Designing a minibinder for a DinB-like domain-containing protein

The target is a DinB-like domain-containing protein from Bacillales.

Target sequence: MLTRPTVNEYPPFYKRYIDLVPEQDLFSFLEQQSKEVDERLRDLPEDKWGYRYAPNKWRLKEVVGHIIDTELIMHFRLFHISRGDHAPLSGFDQEDYIQASPYGAYDPNSLLDYHKNVRQTTLSTLKGLTDDDWLKQGCIDDQPISTRSLAFIIAGHTLHHLNMIKEKYL

Starting binder sequence: HRRRREITKEEFEERLEIIQEKRKNAAERFNEAVDEARKKRGISSDFDDDNEEYMKEYFEHYKEYLEEAREIWREYRELRELYRV

Co-folded model of the target and the binder:
């Protein structure tokens, strides 16, 4: 059973996401979460996908796009670090990414299928990791980040945004 | 093939534990400072990005943390230089 990362293994900014992840098997949680994203959002009417809960907030479609963007980046970092590569990793600007993104043109079902495919690729990567791979550490902006931290960040970040969608968009 | 000045595996592990403790302490100081800043303002969620005063204080504390993290990272790189893989 994969154990939770300790506070020395990740930038403290990510504690907010890691702490959201419940005490259960992380693989089962990630599988269930993929189903929840799909089940909660798939049949929403099109005007909901364009909805902003305040004037300068993302459309629901853009929030889902951000979940996808973040998982892609965190998955790459996880893959990179799990291979023992110590090369420093760069950050990204989530607003710039959304502004440059094609997500506005996606139909909602295609966007949800994209998220599902991204999660399946993540799970395939995680399935192959050894116990030693999970504990490997890399560097983001002079800060430590472990392989297992990145897996918990993917889960917690998606959970945060699902909770926010429930509270603000649905 | 000549041995460079290097430390034993036991010495490496001892020094690594010290570095990891420094990382833990830096993270805990940041977390405590942010928690106090949130409590001072009656904020119940770590995700209240709309509170400008809180976010300003948050990033001030994070800047202090980053200065510590940079120094600890330098110490880690120096330690790895002493211990061959």
């Amino acid at each position: 059973m994969l154990t939770r990362p300790t506070v020395n293994e990740y930038p403290p900014f990510y504690k907010r996401y890691i702490d959201l992840v419940p005490e259960q098997d992380l693989f089962s949680f990630l599988e269930q979460q993929s189903k929840e994203v799909d089940e909660r959002l798939r049949d929403l009417p099109e005007d909901k996908w364009g909805y902003r809960y305040a004037p300068n907030k993302w459309r629901l479609k853009e929030v889902v796009g951000h979940i996808i963007d973040t998982e892609l980046i965190m998955h790459f970092r996880l893959f990179h670090i799990s291979r023992g590569d110590h090369a420093p990793l760069s950050g990204f600007d989530q607003e710039d990414y959304i502004q440059a993104s094609p997500y506005g043109a996606y139909d909602p079902n295609s966007l949800l299928d994209y998220h599902k495919n991204v999660r399946q690729t993540t799970l395939s990567t995680l399935k192959g990791l050894t116990d030693d791979d999970w504990l490997k550490q890399g560097c983001i902006d002079d800060q430590p980040i472990s392989t297992r931290s990145l897996a918990f960040i993917i889960a917690g970040h998606t959970l945060h945004h699902l909770n926010m969608i429930k509270e603000k968009y649905l | 093939h000549r041995r460079r000045r290097e430390i034993t595996k036991e010495e490496f592990e001892e020094r690594l534990e010290i570095i990891q403790e420094k990382r833990k302490n830096a993270a805990e100081r940041f977390n405590e400072a942010v928690d106090e800043a949130r409590k001072k303002r009656g904020i119940s969620s770590d995700f209240d990005d709309d509170n400008e005063e809180y976010m300003k204080e948050y990033f001030e504390h994070y800047k202090e943390y980053l200065e510590e993290a940079r120094e600890i990272w330098r110490e880690y790189r120096e330690l790895r230089e002493l211990y061959r893989v």

Every structure here is computed, and every verdict on binding rests on a prediction rather than a measurement.

1. Problem: How does the starting binder fare with R23M and A27L, both in its first helix? Solution: It underperforms the start by a wide margin in silico. Originally, R23 lies against target N8 and P144 and hydrogen-bonds to Q137, while A27 rests on target V7. The new design cannot be placed reliably on the target. Methionine lacks arginine's polar tip and leucine may crowd a space that fits alanine, but the effects cannot be separated. The start remains the running best.

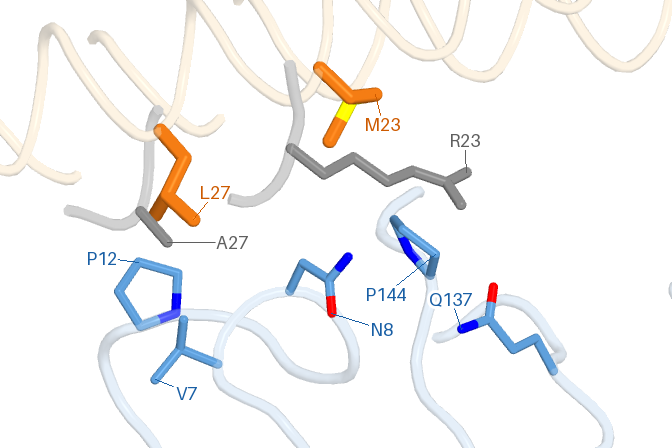
R23M and A27L near target V7, N8, P12, Q137 and P144, with old side chains gray, new ones orange and target residues blue. In every panel, a dashed line is a polar contact in that particular model; only those that persist from model to model count as bonds in the text.

2. Problem: What follows from Q20T in the first helix and W73Y in the second? Solution: In silico, this design falls far below the running best. Q20 hydrogen-bonds to target N8, which the shorter threonine only grazes. Y73 sits against target C139 and D142 as tryptophan does, while binder F47 loses touch with target Y17. The missing hydrogen bond is a plausible cause, though neither replacement is tested alone. Both are dropped.

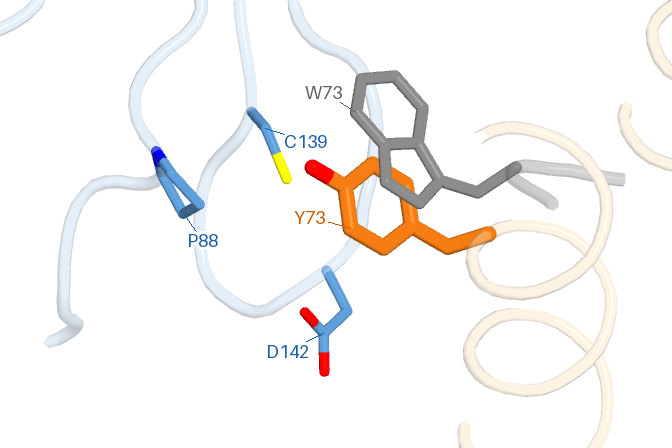
W73Y beside target P88, C139 and D142.

3. Problem: What happens with A27W in the first helix, plus F47E and D50Q in the loop between the helices? Solution: The design underperforms heavily in silico, and the running best stands. Beforehand, A27 touches target V7, F47 nestles among target R16, Y17, L20 and H160, and D50 forms a salt bridge with target K57. Afterward, no dependable binding arrangement is predicted. Adding bulk at 27, exchanging a ring for a charge at 47 and neutralizing 50 could each be responsible.

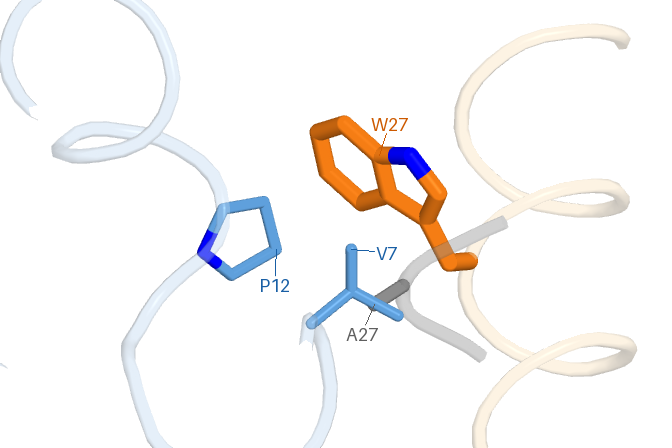
A27W with target V7 and P12.

4. Problem: How do Y62Q and L66F, a turn apart on the second helix, affect the design? Solution: The pair greatly underperforms the running best in silico and is discarded. Y62 lies against target P12 and F13 and hydrogen-bonds to Q143, which binder L66 also touches. With the replacements, the binder's position becomes uncertain. Glutamine can hydrogen-bond but offers no ring to the proline and phenylalanine, a loss that F66 may be poorly placed to cover.

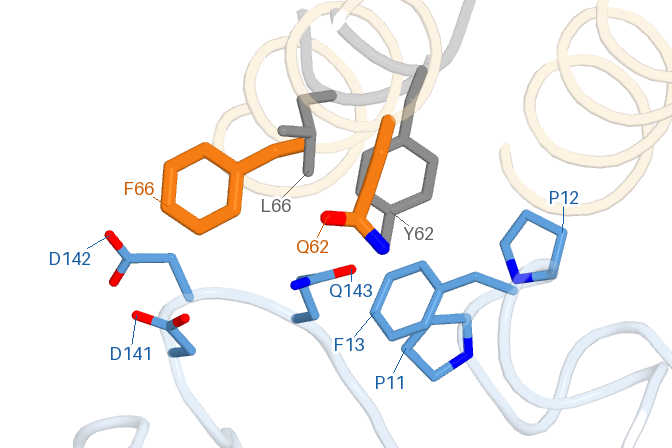
Y62Q and L66F among target P11, P12, F13, D141, D142 and Q143.

5. Problem: What comes of F47Y in the loop together with A69I in the second helix? Solution: The result is a severe underperformance in silico, so the start stays the running best. F47 fills the site lined by target R16, Y17, L20 and H160, and A69 just brushes target D142 and Q143. The modified binder has no trustworthy placement. The site may lack room for a hydroxyl, or isoleucine may push the helix away from the target.

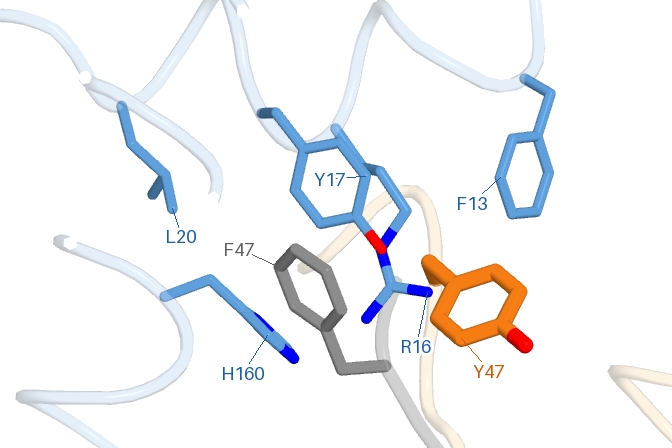
F47Y with target F13, R16, Y17, L20 and H160.

6. Problem: How does the second helix take Y62I and R80Y? Solution: This design underperforms the running best by a long way in silico and is set aside. Y62 engages target P12, F13 and Q143, while R80 both leans on and hydrogen-bonds to target H86. The new contacts are unknown because the predicted complex is unreliable. Isoleucine has neither tyrosine's flat face nor its hydroxyl, which could matter, although R80Y may contribute too.

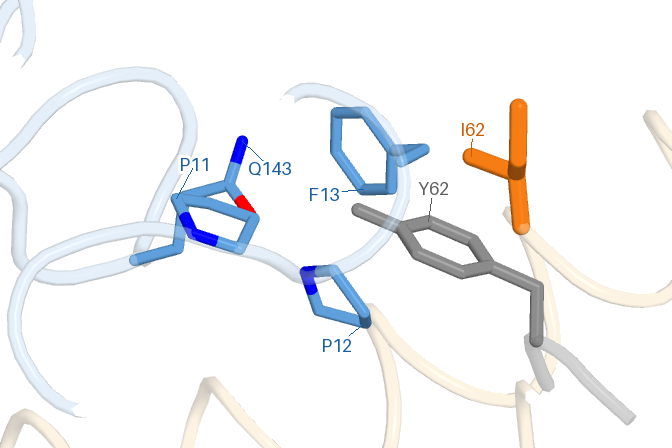
Y62I near target P11, P12, F13 and Q143.

7. Problem: What is the effect of Y62G with L66E in the same helix? Solution: In silico the design plainly underperforms, leaving the running best unchanged. Glycine keeps none of Y62's steady contacts with target P12, F13 and Q143, and E66 only skims Q143, where leucine sits firmly. Elsewhere, binder D46 gains contact with target R16, and binder W73 trades target D142 for G138. Losing the tyrosine probably hurts, but the contacts do not explain why this pair costs less than the earlier ones involving position 62.

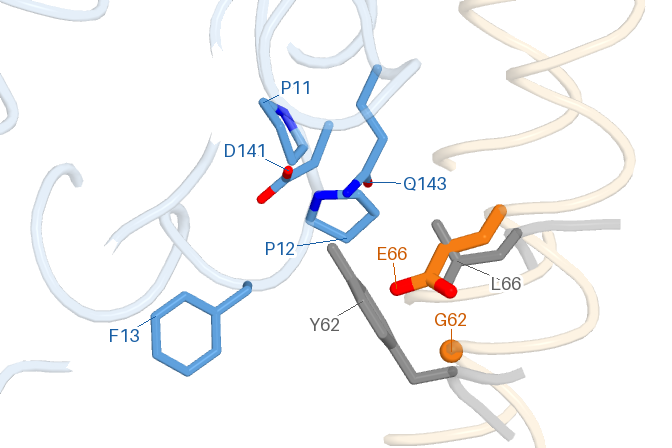
Y62G and L66E beside target P11, P12, F13, D141 and Q143.

8. Problem: What do K24R and E28L in the first helix, with R80F in the second, do to the design? Solution: Together they outperform the running best in silico. K24 and E28 scarcely reach the target, whereas R24 settles against target N8 and L28 against V7. F80 gives up arginine's hydrogen bond to target H86 but still rests on it, and binder Y62 now also packs against target Q143. Leucine is a natural nonpolar partner for valine, so better coverage there may help, though the credit is shared. All three replacements enter the running best.

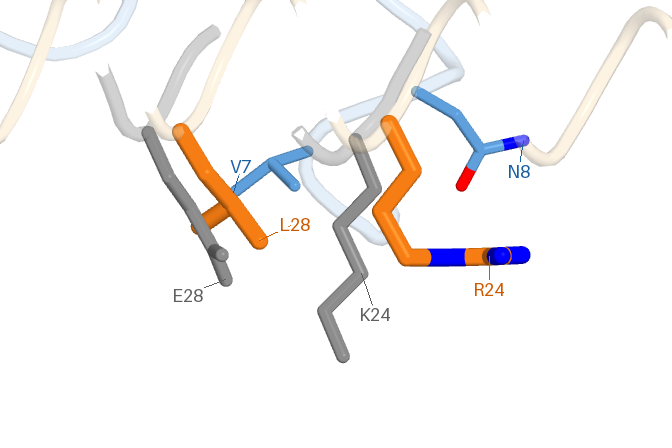
K24R and E28L next to target V7 and N8.

9. Problem: How does the running best respond to F59W and F80I, near opposite ends of the second helix? Solution: The new design outperforms it in silico and takes its place. F59 has no lasting contact with the target, but the larger tryptophan reaches target F13. Isoleucine at 80 touches target H86 more lightly than phenylalanine does. The added aromatic contact is the likelier benefit, although the two replacements are not tested apart.

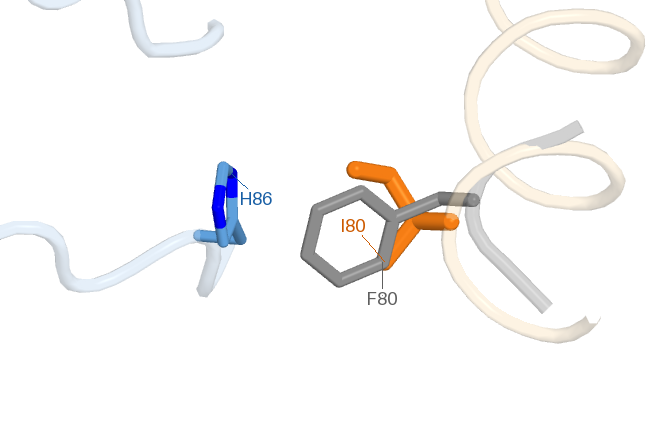
F80I beside target H86.

10. Problem: What results from E57L and W73V, both in the second helix? Solution: This pair outperforms the running best in silico, and both replacements are kept. Position 57 makes no consistent target contact either way. V73 retains tryptophan's contacts with target C139 and D142, while binder Y76 now meets C139 and binder R77 forms a salt bridge with D142. A small side chain at 73 may let these neighbors approach, which would fit the absence of such gains with the bulky Y73. An indirect effect of L57 remains possible.

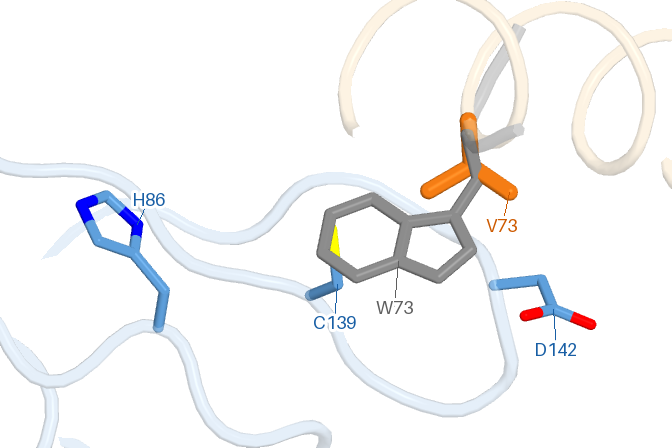
W73V with target H86, C139 and D142.

11. Problem: How do W59I and Y65F in the second helix compare with the running best? Solution: They underperform it sharply in silico and are not retained. W59 lies on target F13, and Y65 on target P12 and Q143. After the replacements, the prediction settles on no credible complex. Isoleucine may be too short to reach F13, but F59 also misses it in a design that still docks, so the loss of Y65's hydroxyl could matter as well.

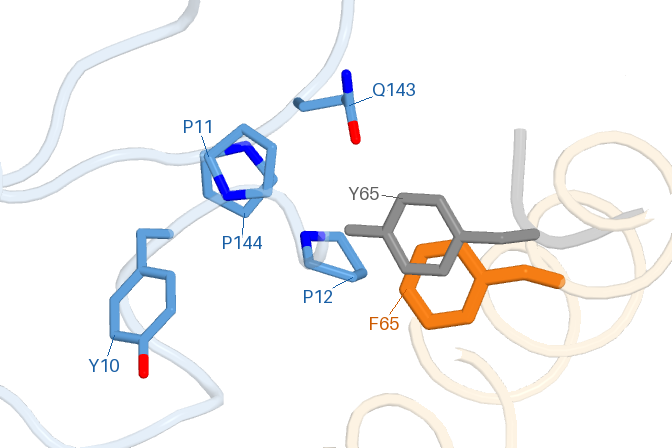
Y65F among target Y10, P11, P12, Q143 and P144.

12. Problem: What happens when H1G at the binder's N-terminus accompanies R23M in the first helix? Solution: In silico, the design markedly underperforms the running best and is dropped. Neither residue at position 1 holds onto the target. R23 spans target N8 and P144, while methionine keeps only P144. The binder's loop also changes partners: F47 leaves target Y17 and L20 for F13, and D46 exchanges a backbone hydrogen bond with target R16 for a salt bridge with K15. Binder Y76 gains target H86. Since position 1 is off the interface, R23M is the stronger suspect.

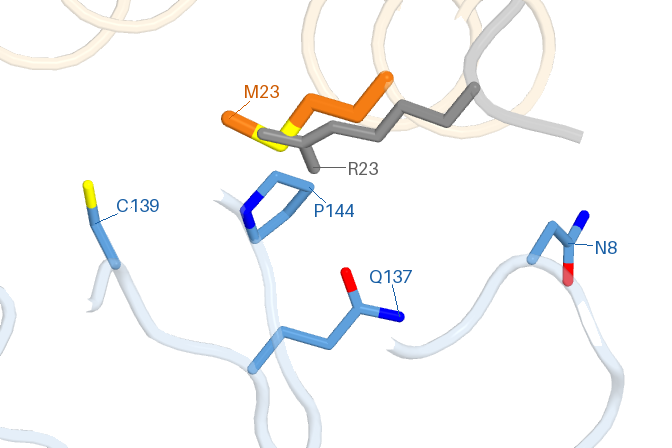
R23M near target N8, Q137, C139 and P144.

13. Problem: What if R23M is paired with D49E in the loop? Solution: A large underperformance in silico leaves the running best in place. M23 again keeps target P144 and loses N8. D49 forms a salt bridge with target R16, which glutamate hardly touches despite carrying the same charge. Binder A27 and L28 come off target V7, binder N31 leaves target K15 to hydrogen-bond with V7's backbone, and binder F12 and L16 meet target H86. These changes suggest a shifted first helix, though either replacement could drive the decline.

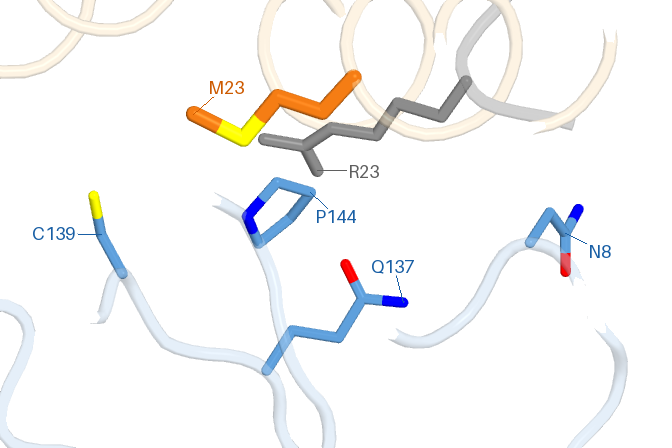
R23M with target N8, Q137, C139 and P144.

14. Problem: What is the outcome of N31F in the first helix and R70K in the second? Solution: The design underperforms substantially in silico, and neither replacement is carried forward. F31 adds target P12 to asparagine's contact with K15, but K70 loses arginine's packing and salt bridge with target D142. Binder A27 and L28 lose target V7, and binder D46 loses its hydrogen bond to target R16. New hydrogen bonds from binder R23 to the backbone of target N8 and P144, and a salt bridge from binder D48 to target K168, apparently do not compensate. Lysine may lack the reach needed, or the new ring may displace the first helix.

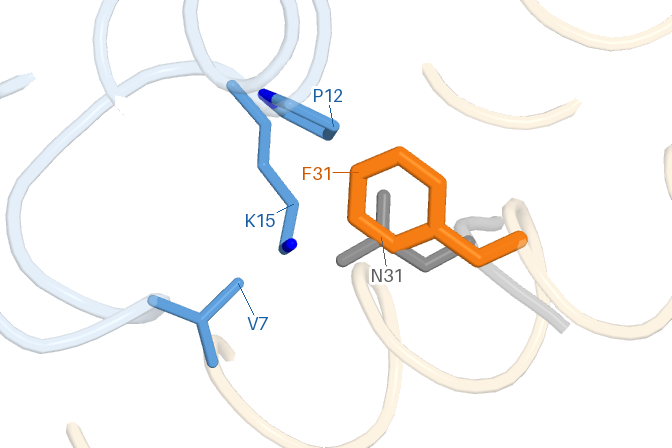
N31F beside target V7, P12 and K15.

15. Problem: How does the first helix take R23I and F30M? Solution: This design greatly underperforms the running best in silico and is discarded. R23 rests on target N8 and P144, and F30 on target P12. With both replaced, the binder cannot be positioned with any certainty. Isoleucine may be too short and nonpolar to stand in for arginine, and flexible methionine may cover the proline less well than a ring.

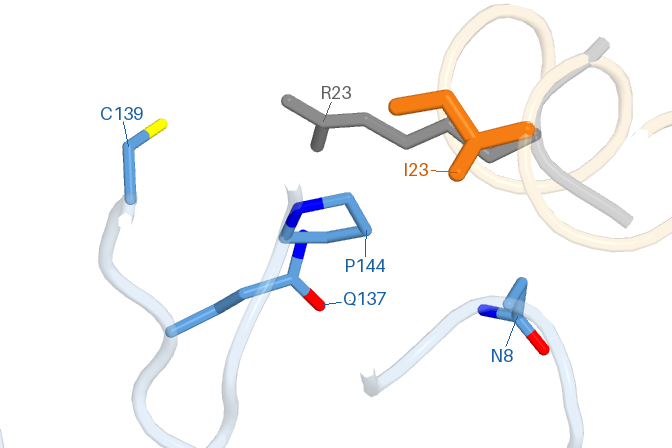
R23I, overlaid on the earlier design's pose, with target N8, Q137, C139 and P144.

The overall best is design 10, which carries K24R, E28L, E57L, F59W, W73V and R80I. It far outperforms the start in silico, and its interface is predicted with confidence.

Final binder sequence: HRRRREITKEEFEERLEIIQEKRRNAALRFNEAVDEARKKRGISSDFDDDNEEYMKLYWEHYKEYLEEAREIVREYRELIELYRV

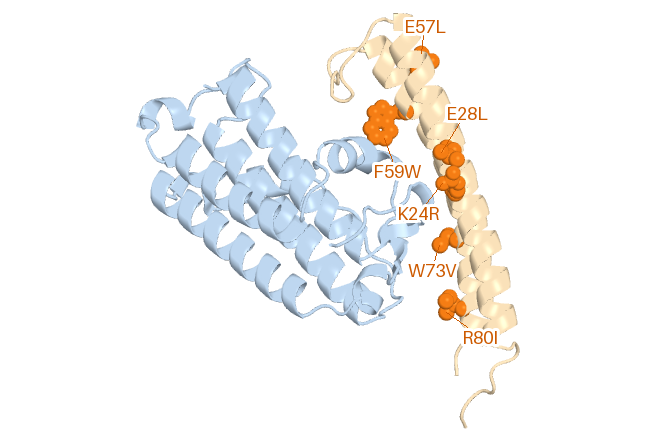
The whole final complex, with the target pale blue, the binder pale orange and side chains that differ from the start as orange spheres.

What does this target want from a binder? The predictions favor aromatic side chains at binder F30, W59, Y62 and Y65 over target P12 and F13, with Y62 also hydrogen-bonding to Q143 and L66 alongside. On the first helix, they favor a long, polar R23 across target N8 and P144, and a small A27 and nonpolar L28 against V7. In the loop, they favor F47 among target R16, Y17, L20 and H160, with acidic D49 and D50 pairing with target R16 and K57. Near target C139 and D142, they favor a compact V73 with Y76, R70 and R77, the arginines supplying salt bridges to D142.

The predictions disfavor nonpolar replacements for R23, removal of the Y62 ring and extra bulk at 27. Even conservative replacements such as F47Y, D49E, Y65F and R70K appear only in designs that underperform. Because replacements always come in combination, these preferences remain inferences.